The target is a transcriptional repressor from an Acidimicrobiia bacterium. The site lies in its C-terminal part, where a helix bearing phenylalanine and tyrosine side chains adjoins a short strand and a cysteine-containing stretch that ends in acidic residues.

Target sequence: MSRLRLDAFLDAMRQGGLRITTPRRIIARNLLAMDGHVTGQRLAQRVRNEAPEIDESTVYRFLDSVSALGLTVHRQLDSGPAVHHLADDAHVHLICTNCGQLQEVPESAFRMLTTEFTNQYGFTIRPEQFAVEGLCASCVDDASG

The starting design was a three-helix minibinder of 63 residues: MSRKERRRERIRKLIEYLKTKPPQIAAFRAIVTLMVAIRAGASEETVETLANAVVYFSRKVAQ

Co-folded model of the target and the binder:
């Protein structure tokens, strides 16, 4: 089962234009093994324990690359380093400004849109870091009342 | 107020609210609302109004 998760993550990396190198495979496997909150420092240490030839800068560049593709997200704690986690564990909070309905949607549902914002404007939107205010289906739809 | 008029008012209020926000965030929120409307089968008028809002905010981002 963990092999299927890794294969899916590597496929998503490839679809996003990243070549799957041996270092990237090792880093991805360790990232998935740390399911949940991980800092770049902790991930780099875990990777170094398995493959000492992979330096920290390679791990941080990996994290930047997969974050830019929307495969991971990070949160900045007050004074600490950024905490990264898988995008399919991240939630976007959609809030209806009319009725107050709250929906939690996996951040992966927005990957194409956030990638397009980066490509068009060089601006990377992190929708898990703010409330996405709008109108829900009921409040926007003619057929519901 | 008719159902159609109430819908127009809700959309107008959202657009005015979004104008108070940074244009990058406003544009993103307008696009997400448009996607919700399309998936819900919203009227052509609603889709057009939201699409126009997306264009408006996107031009603000480019400035």
């Amino acid at each position: 089962m963990s092999r299927l998760r890794l294969d899916a993550f590597l496929d998503a990396m490839r679809q996003g234009g990243l070549r799957i190198t041996t270092p990237r495979r090792i880093i991805a496997r360790n990232l998935l093994a740390m399911d949940g909150h991980v800092t770049g420092q902790r991930l780099a240490q875990r990777v170094r324990n398995e493959a000492p030839e992979i330096d920290e800068s390679t791990v941080y560049r990996f994290l930047d690359s997969v974050s830019a593709l929307g495969l991971t997200v990070h949160r900045q704690l007050d004074s600490g380093p950024a905490v990264h986690h898988l995008a399919d564990d991240a939630h976007v909070h959609l809030i209806c400004t009319n009725c107050g309905q709250l929906q939690e949607v996996p951040e992966s549902a927005f990957r194409m849109l956030t990638t397009e914002f980066t490509n068009q404007y060089g601006f990377t939107i992190r929708p898990e870091q703010f409330a996405v205010e709008g109108l829900c289906a009921s409040c926007v739809d003619d057929a519901s009342g | 107020m008719s159902r159609k008029e109430r819908r127009r008012e809700r959309i107008r209020k959202l657009i005015e609210y979004l104008k108070t926000k940074p244009p990058q965030i406003a544009a993103f929120r307008a696009i997400v609302t448009l996607m919700v409307a399309i998936r819900a089968g919203a009227s052509e008028e609603t889709v057009e109004t939201l699409a126009n809002a997306v264009v408006y905010f996107s031009r603000k981002v480019a400035q």

All structures and changes in binding described here were computed, and none was measured. Each trial was compared with the parent, meaning the best design up to that point. Residues numbered up to 63 belong to the binder, and all those with higher numbers belong to the target.

Trial 1 made F28L/S43Y. F28, on the binder's second helix, lay among the target's L113, T114, F117, I125, P127, F130 and V132, while the loop residue S43 had no consistent partner. The pair was predicted to be detrimental to binding. The variant could not be placed on the target with confidence. Leucine may be too small to fill so broad a hydrophobic pocket, although an effect of the tyrosine cannot be excluded.

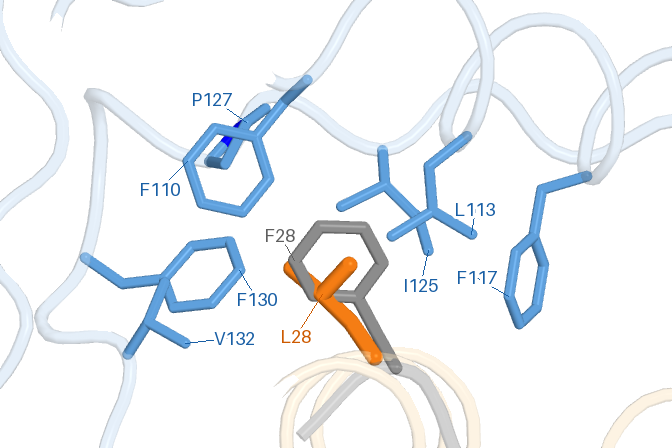
F28L among the target's L113, F117, I125, F130 and V132, with the old side chain gray, the new one orange and target residues blue. Throughout, dashed lines are the polar contacts of just the one model drawn; the text goes by what most predictions agree on, which may be fewer bonds.

Trial 2 made I11K/L14M in the first helix. I11 only grazed the target's L135, and L14 rested against G134 and L135. The predicted binding outlook was strongly negative, and no reliable complex emerged. Methionine keeps the hydrophobic character of leucine, so the likelier problem was a charged lysine at a position that may support the binder's own core.

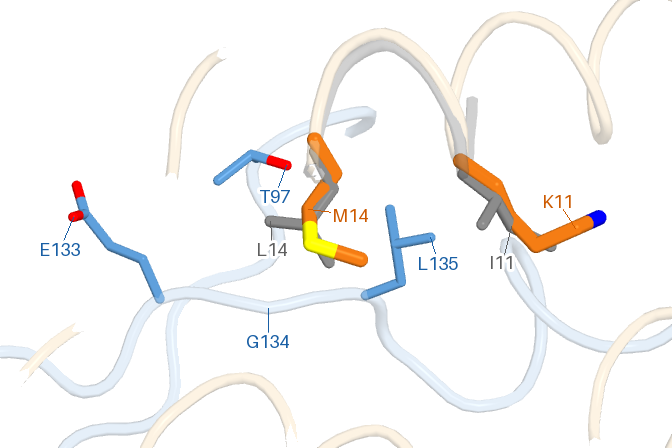
I11K/L14M, laid onto the parent's pose, near the target's G134 and L135.

Trial 3 made R29N/V36F in the second helix. R29 lay along the target's V132 and E133, with a salt bridge to E133 and a hydrogen bond to the backbone of A131. V36 sat against C136 and A137. The variant was predicted to be a worse binder than the parent, and its pose was uncertain. Either losing the salt bridge or crowding a ring into the valine's space could have been responsible.

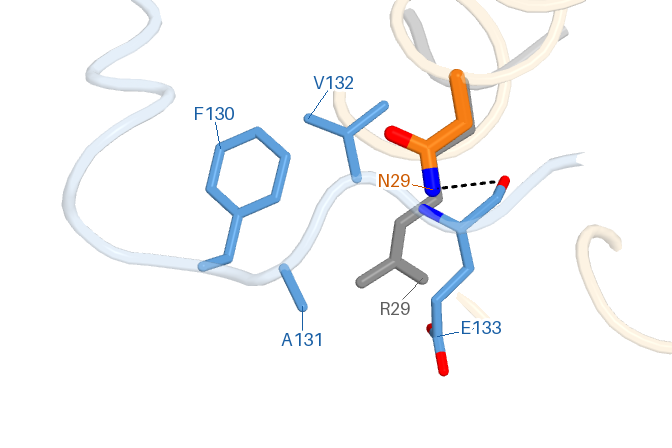
R29N beside the target's A131, V132 and E133.

Trial 4 made R7L/R10L in the first helix. R7 formed a salt bridge with the target's D142, and R10 touched N98, L135 and C139, hydrogen bonding to the backbone of C139. The computed verdict was strongly destabilizing for binding, with no dependable pose. Two leucines probably made a poor match for this polar, acidic edge, since they offer neither charge nor side-chain hydrogen bonds.

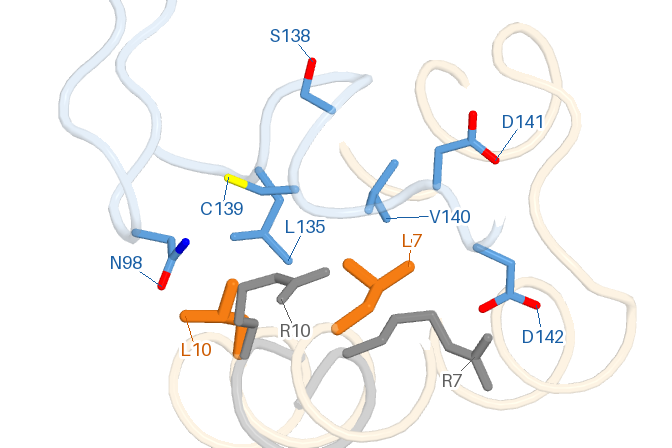
R7L/R10L, laid onto the parent's pose, near the target's N98, C139 and D142.

Trial 5 made Y17K alone. The tyrosine, in the first helix, leaned on the target's E133 and hydrogen bonded to it. With this mutation, binding was predicted to be poorer, and the complex could not be modelled confidently. Lysine can pair with glutamate, but in this parent that possibility apparently did not make up for losing the ring.

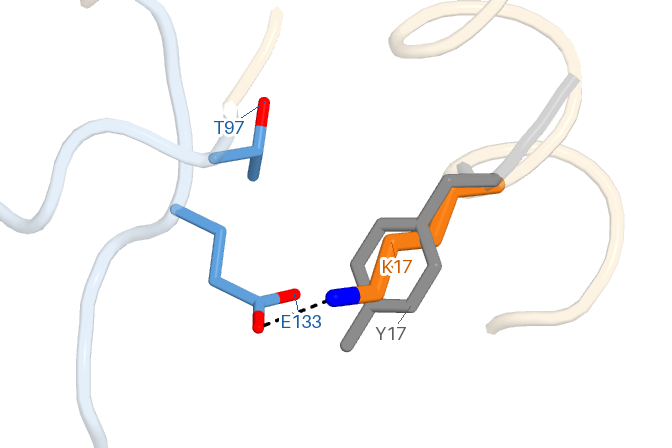
Y17K near the target's T97 and E133.

Trial 6 made R29N/I31Q in the second helix. R29 still held its salt bridge to the target's E133, and I31 contacted L113 and F117. Incorporating the pair was predicted to boost affinity, and the variant became the parent. N29 stayed against V132 and E133 and hydrogen bonded to the backbone of E133, while Q31 kept contact with F117. The binder's K21 took up a salt bridge with E133 and M35 reached F110, although F28 lost F130. A short amide may suit the exposed backbone of this strand, but neither mutation was tested alone. The result also casts suspicion on V36F in trial 3.

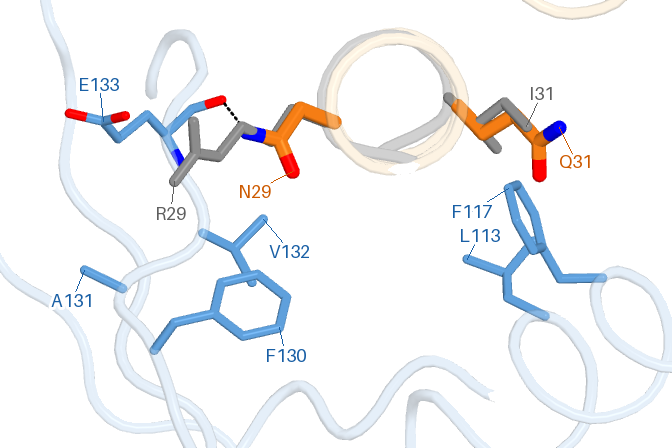
R29N/I31Q with the target's L113, F117, V132 and E133.

Trial 7 made T46S in the third helix, where the threonine just brushed the target's V140. Applied to this parent, it was predicted to be neutral for binding and was not kept. Serine brushed V140 in the same way, suggesting that the missing methyl group had contributed little.

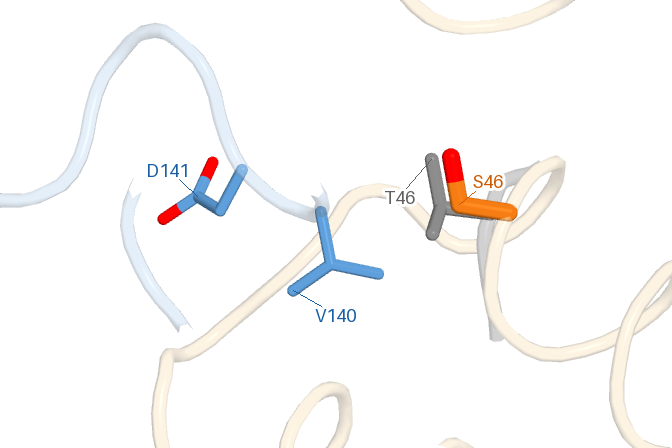
T46S near the target's V140 and D141.

Trial 8 made A27V/S43P. A27, in the second helix, touched the target's F117, and S43 was now marginally in contact with D141. The predicted outlook was neutral, and the parent stayed. Both new residues kept the same partners. Elsewhere F28 regained F130 while M35 lost F110, so small gains and losses may have cancelled. Valine fitted beside F117 but reached nothing new.

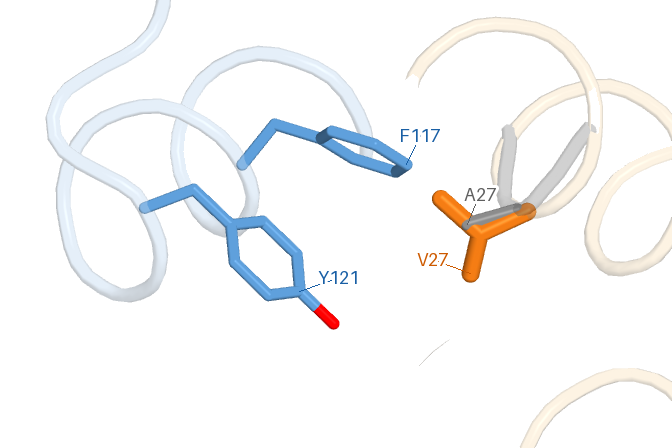
A27V beside the target's F117 and Y121.

Trial 9 made R10H/M35A. R10 touched the target's N98 and hydrogen bonded to the backbone of C139, while M35, in the second helix, contacted F110 and L113. This variant was expected to bind worse than the parent. H10 preserved the backbone bond and added a hydrogen bond to N98 and contact with L135, but A35 had no lasting contact. The lost hydrophobic packing at position 35 is the more plausible cause, though it was not isolated.

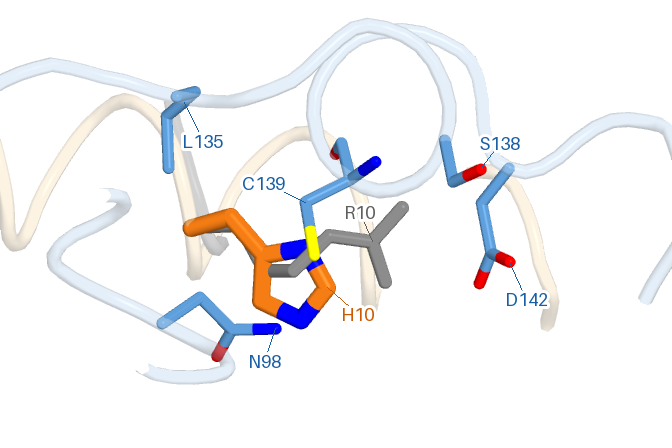
R10H with the target's N98, L135 and C139.

Trial 10 made Y17K/S58E. Y17 lay against the target's T97 and E133, hydrogen bonding to the latter, and S58, in the third helix, hydrogen bonded to Y121. The computed verdict was stabilizing for binding, and both mutations were carried forward. K17 formed a salt bridge with E133, E58 lay against Y121, and F28 picked up F110 and F130. Y17K had fared worse in trial 5, when R29 already paired with E133. Replacing that arginine may have left the glutamate more available to lysine, but S58E could also account for the difference.

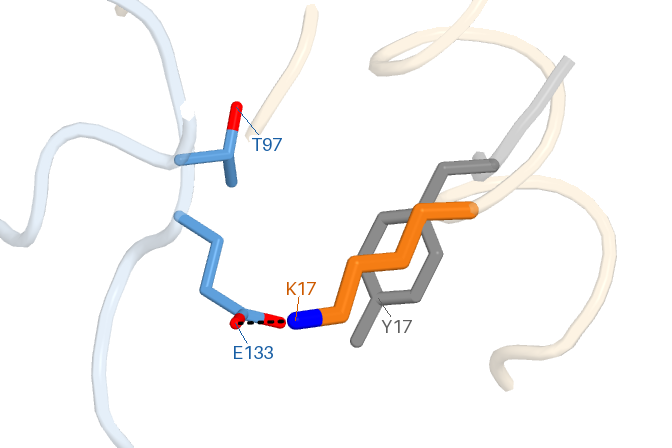
Y17K beside the target's T97 and E133.

Trial 11 made T33I/G41M. T33, in the second helix, skimmed the target's E133, G134, L135 and V140, and the loop residue G41 skimmed D141. With these mutations, binding was predicted to be far poorer. I33 pressed against E133 and G134, and M41 found no stable partner. Meanwhile F28 lost F110 and V132, and V36 lost C136. The larger isoleucine may have wedged the helix away from the target, or methionine may have distorted the loop.

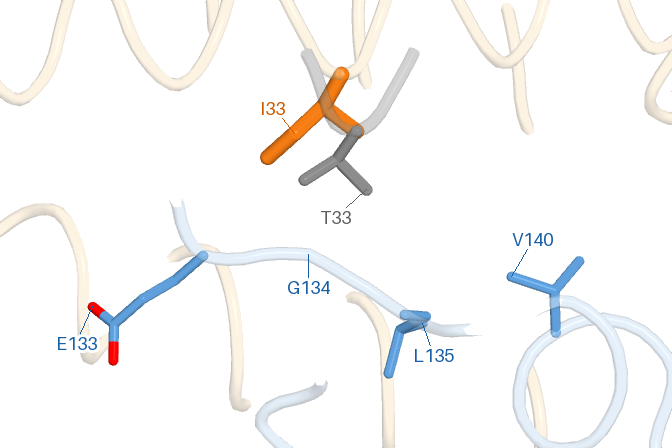
T33I beside the target's E133, G134, L135 and V140.

Trial 12 made R10A/L14M. R10 touched the target's N98, L135 and C139, with a hydrogen bond to the C139 backbone and a salt bridge to D142. L14 rested against G134 and L135. Incorporating the pair was predicted to leave affinity about the same, and it was not adopted. A10 retained only N98, M14 kept the leucine's partners, and the binder's I11 and T33 closed in on L135. That extra packing may have offset the lost polar bonds. R10 was thus replaceable in this setting, and the tolerance of methionine points toward I11K as the problem in trial 2.

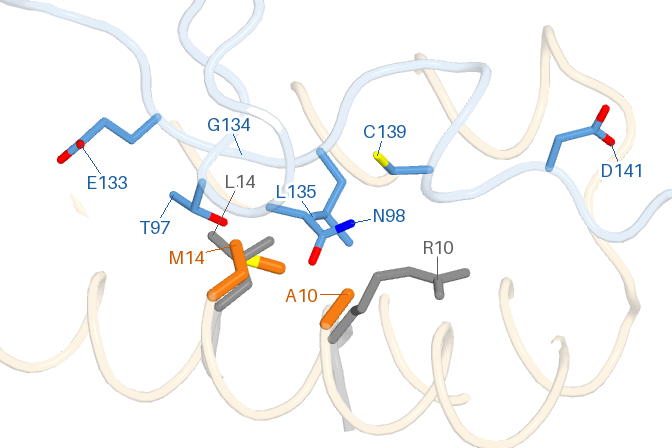
R10A/L14M with the target's N98, G134, L135 and C139.

Trial 13 made A27L/A62M. A27 touched the target's F117, and A62, near the end of the third helix, hardly reached Y121. The pair was predicted to be beneficial for binding and gave the next parent. L27 spanned F117 and Y121, M62 settled against Y121, and E58 gained a hydrogen bond to that tyrosine, although F28 lost F110. Longer hydrophobic side chains probably covered aromatic surface that alanine, and the valine of trial 8, had left open. The two mutations' shares cannot be separated.

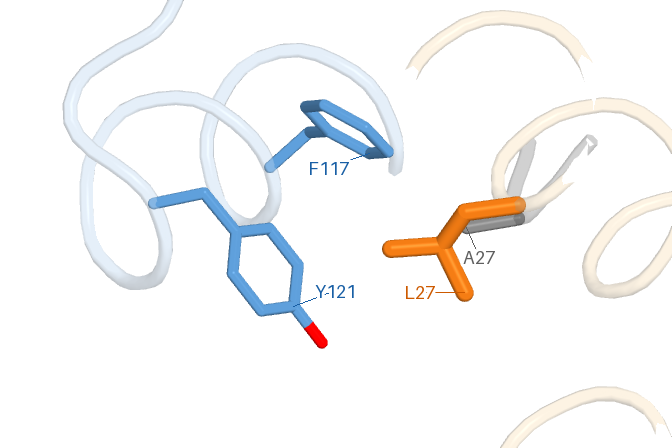
A27L beside the target's F117 and Y121.

Trial 14 made R7Q. In this parent, R7 had only a glancing contact with the target's V140. The predicted outlook was neutral, so the arginine stayed. Q7 lay against V140 and hydrogen bonded to its backbone. A bond at such an exposed edge may gain little over the bonds to water that it replaces.

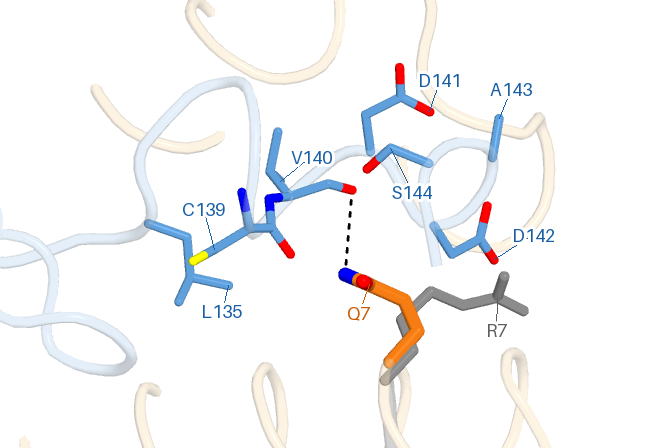
R7Q near the target's C139, V140 and D142.

Trial 15 made L14A/I25M. L14 covered the target's G134 and L135, and I25, in the second helix, touched F130. The variant was predicted to be a worse binder than the parent. M25 kept F130, but A14 lost G134. Contacts of R10 with L135, K17 with E133 and F28 with V132 also fell away. Since methionine had been tolerated at position 14, alanine was probably too small to seat the first helix, though I25M may have contributed.

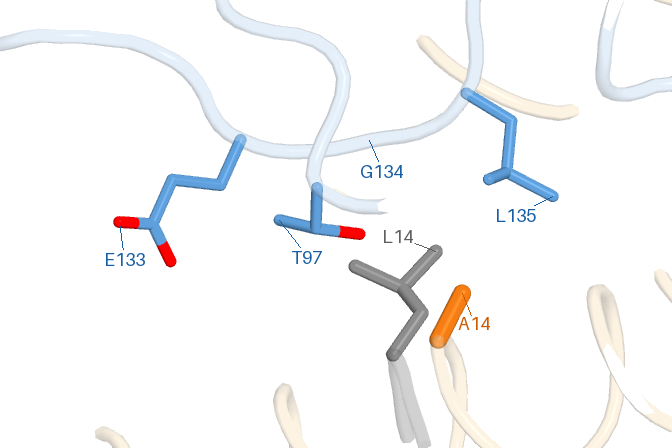
L14A near the target's E133, G134 and L135.

Trial 16 made R3P/S43D. R3, at the start of the first helix, touched the target's terminal G145, and S43 grazed D141. The computed verdict was neutral for binding, and neither mutation was kept. Neither new residue made a persistent contact, which suggests that these peripheral interactions were worth little.

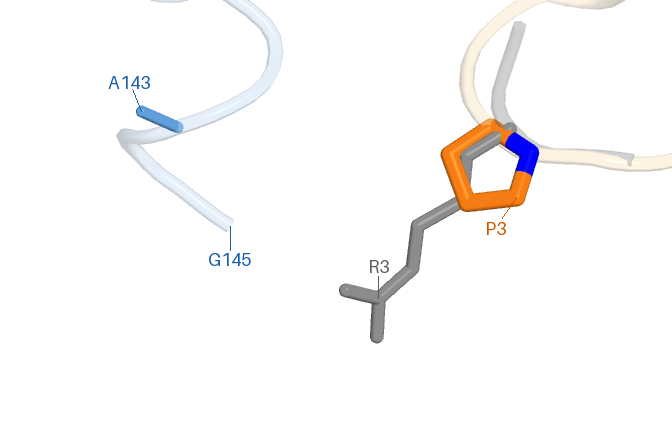
R3P near the target's A143 and G145.

Trial 17 made R7Q/S43A, replacing residues that lightly touched the target's V140 and D141, respectively. Binding was predicted to be comparable, and the parent was retained. Q7 hydrogen bonded to the backbones of C139 and V140, while A43 had no regular partner. As in trial 14, extra hydrogen bonds at this edge brought no evident gain.

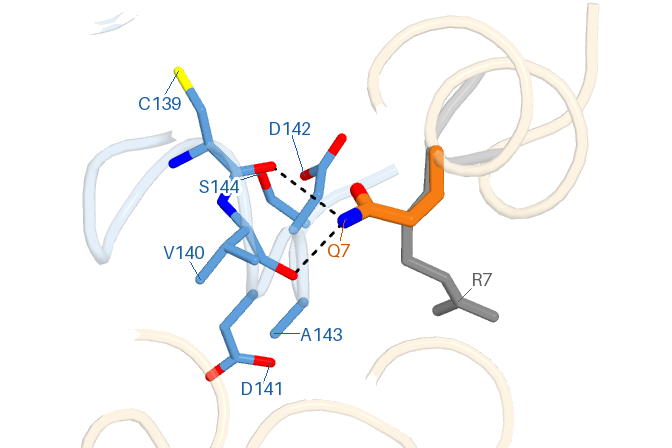
R7Q beside the target's C139 and V140.

Trial 18 made Q24F alone. Q24, at the start of the second helix, lay against the target's F117 and F123. Incorporating it was predicted to boost affinity, and it was carried forward. F24 kept both partners and added Y121. Nearby, F28 regained F110 but lost T114, and Q31 lost F117. As a single mutation, this gain can be assigned to position 24, where a nonpolar ring probably suited the aromatic cluster better than an amide did.

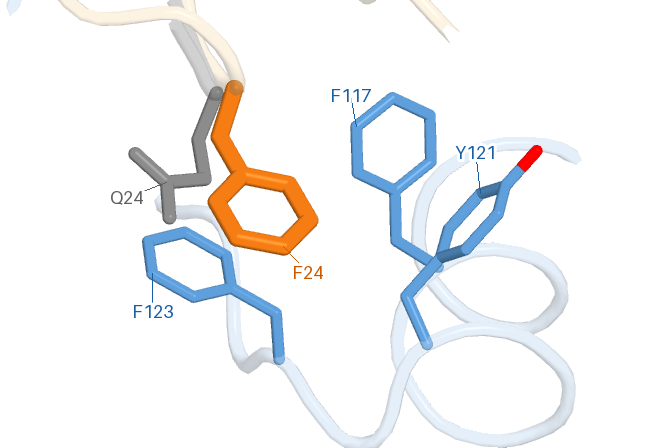
Q24F among the target's F117, Y121 and F123.

Trial 19 made V36I/G41A. V36 sat against the target's C136 and A137, and G41 had no consistent contact. The pair was predicted to be neutral for binding and was not kept. I36 held the valine's partners, and A41 only brushed D141. Each position apparently had room for a little extra bulk without profiting from it.

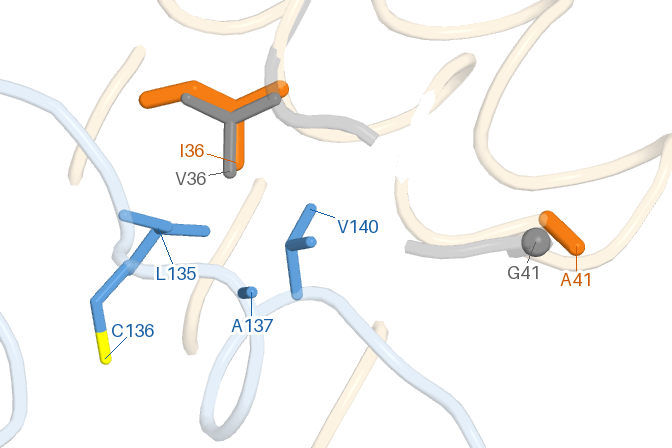
V36I/G41A near the target's C136, A137 and V140.

The best design was the one from trial 18, carrying Y17K/Q24F/A27L/R29N/I31Q/S58E/A62M. Its interface was modelled with confidence, and it was predicted to bind far better than the starting design.

Final sequence: MSRKERRRERIRKLIEKLKTKPPFIALFNAQVTLMVAIRAGASEETVETLANAVVYFERKVMQ

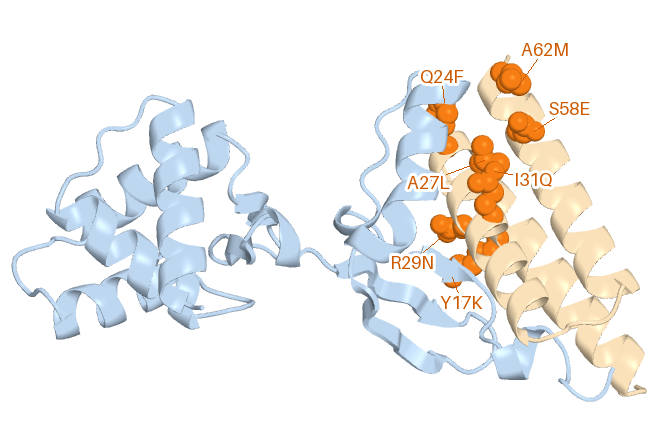
The final complex, with the target pale blue, the binder pale orange and the side chains that differ from the start shown as orange spheres.

For this target, the predictions favor a binder that covers the hydrophobic face with large nonpolar side chains. The binder's F28 occupies the central pocket lined by F110, L113, F117, I125, P127, F130 and V132, with I25 and V32 alongside. Around the target's F117, Y121 and F123, the favored arrangement is an aromatic ring at binder position 24 and long hydrophobic residues at 27 and 62, with E58 and V61 also meeting Y121. Only the ring's benefit was shown in isolation.

Along the strand, the predictions favor polar partners for the target's E133: N29 for its backbone, and K17 and K21 for its charge, with K17 favored only in combination with other mutations. Binder position 14 appears to need leucine or methionine over G134 and L135, and position 36 valine or isoleucine against C136 and A137.

The changes to avoid, all inferred from paired mutations, are shrinking binder positions 14, 28 or 35, putting a charge at 11, adding much bulk at 33, 36 or 41, and turning both 7 and 10 into leucine. Adjusting the fringe at positions 3, 7, 43 and 46 offered no predicted gain in binding.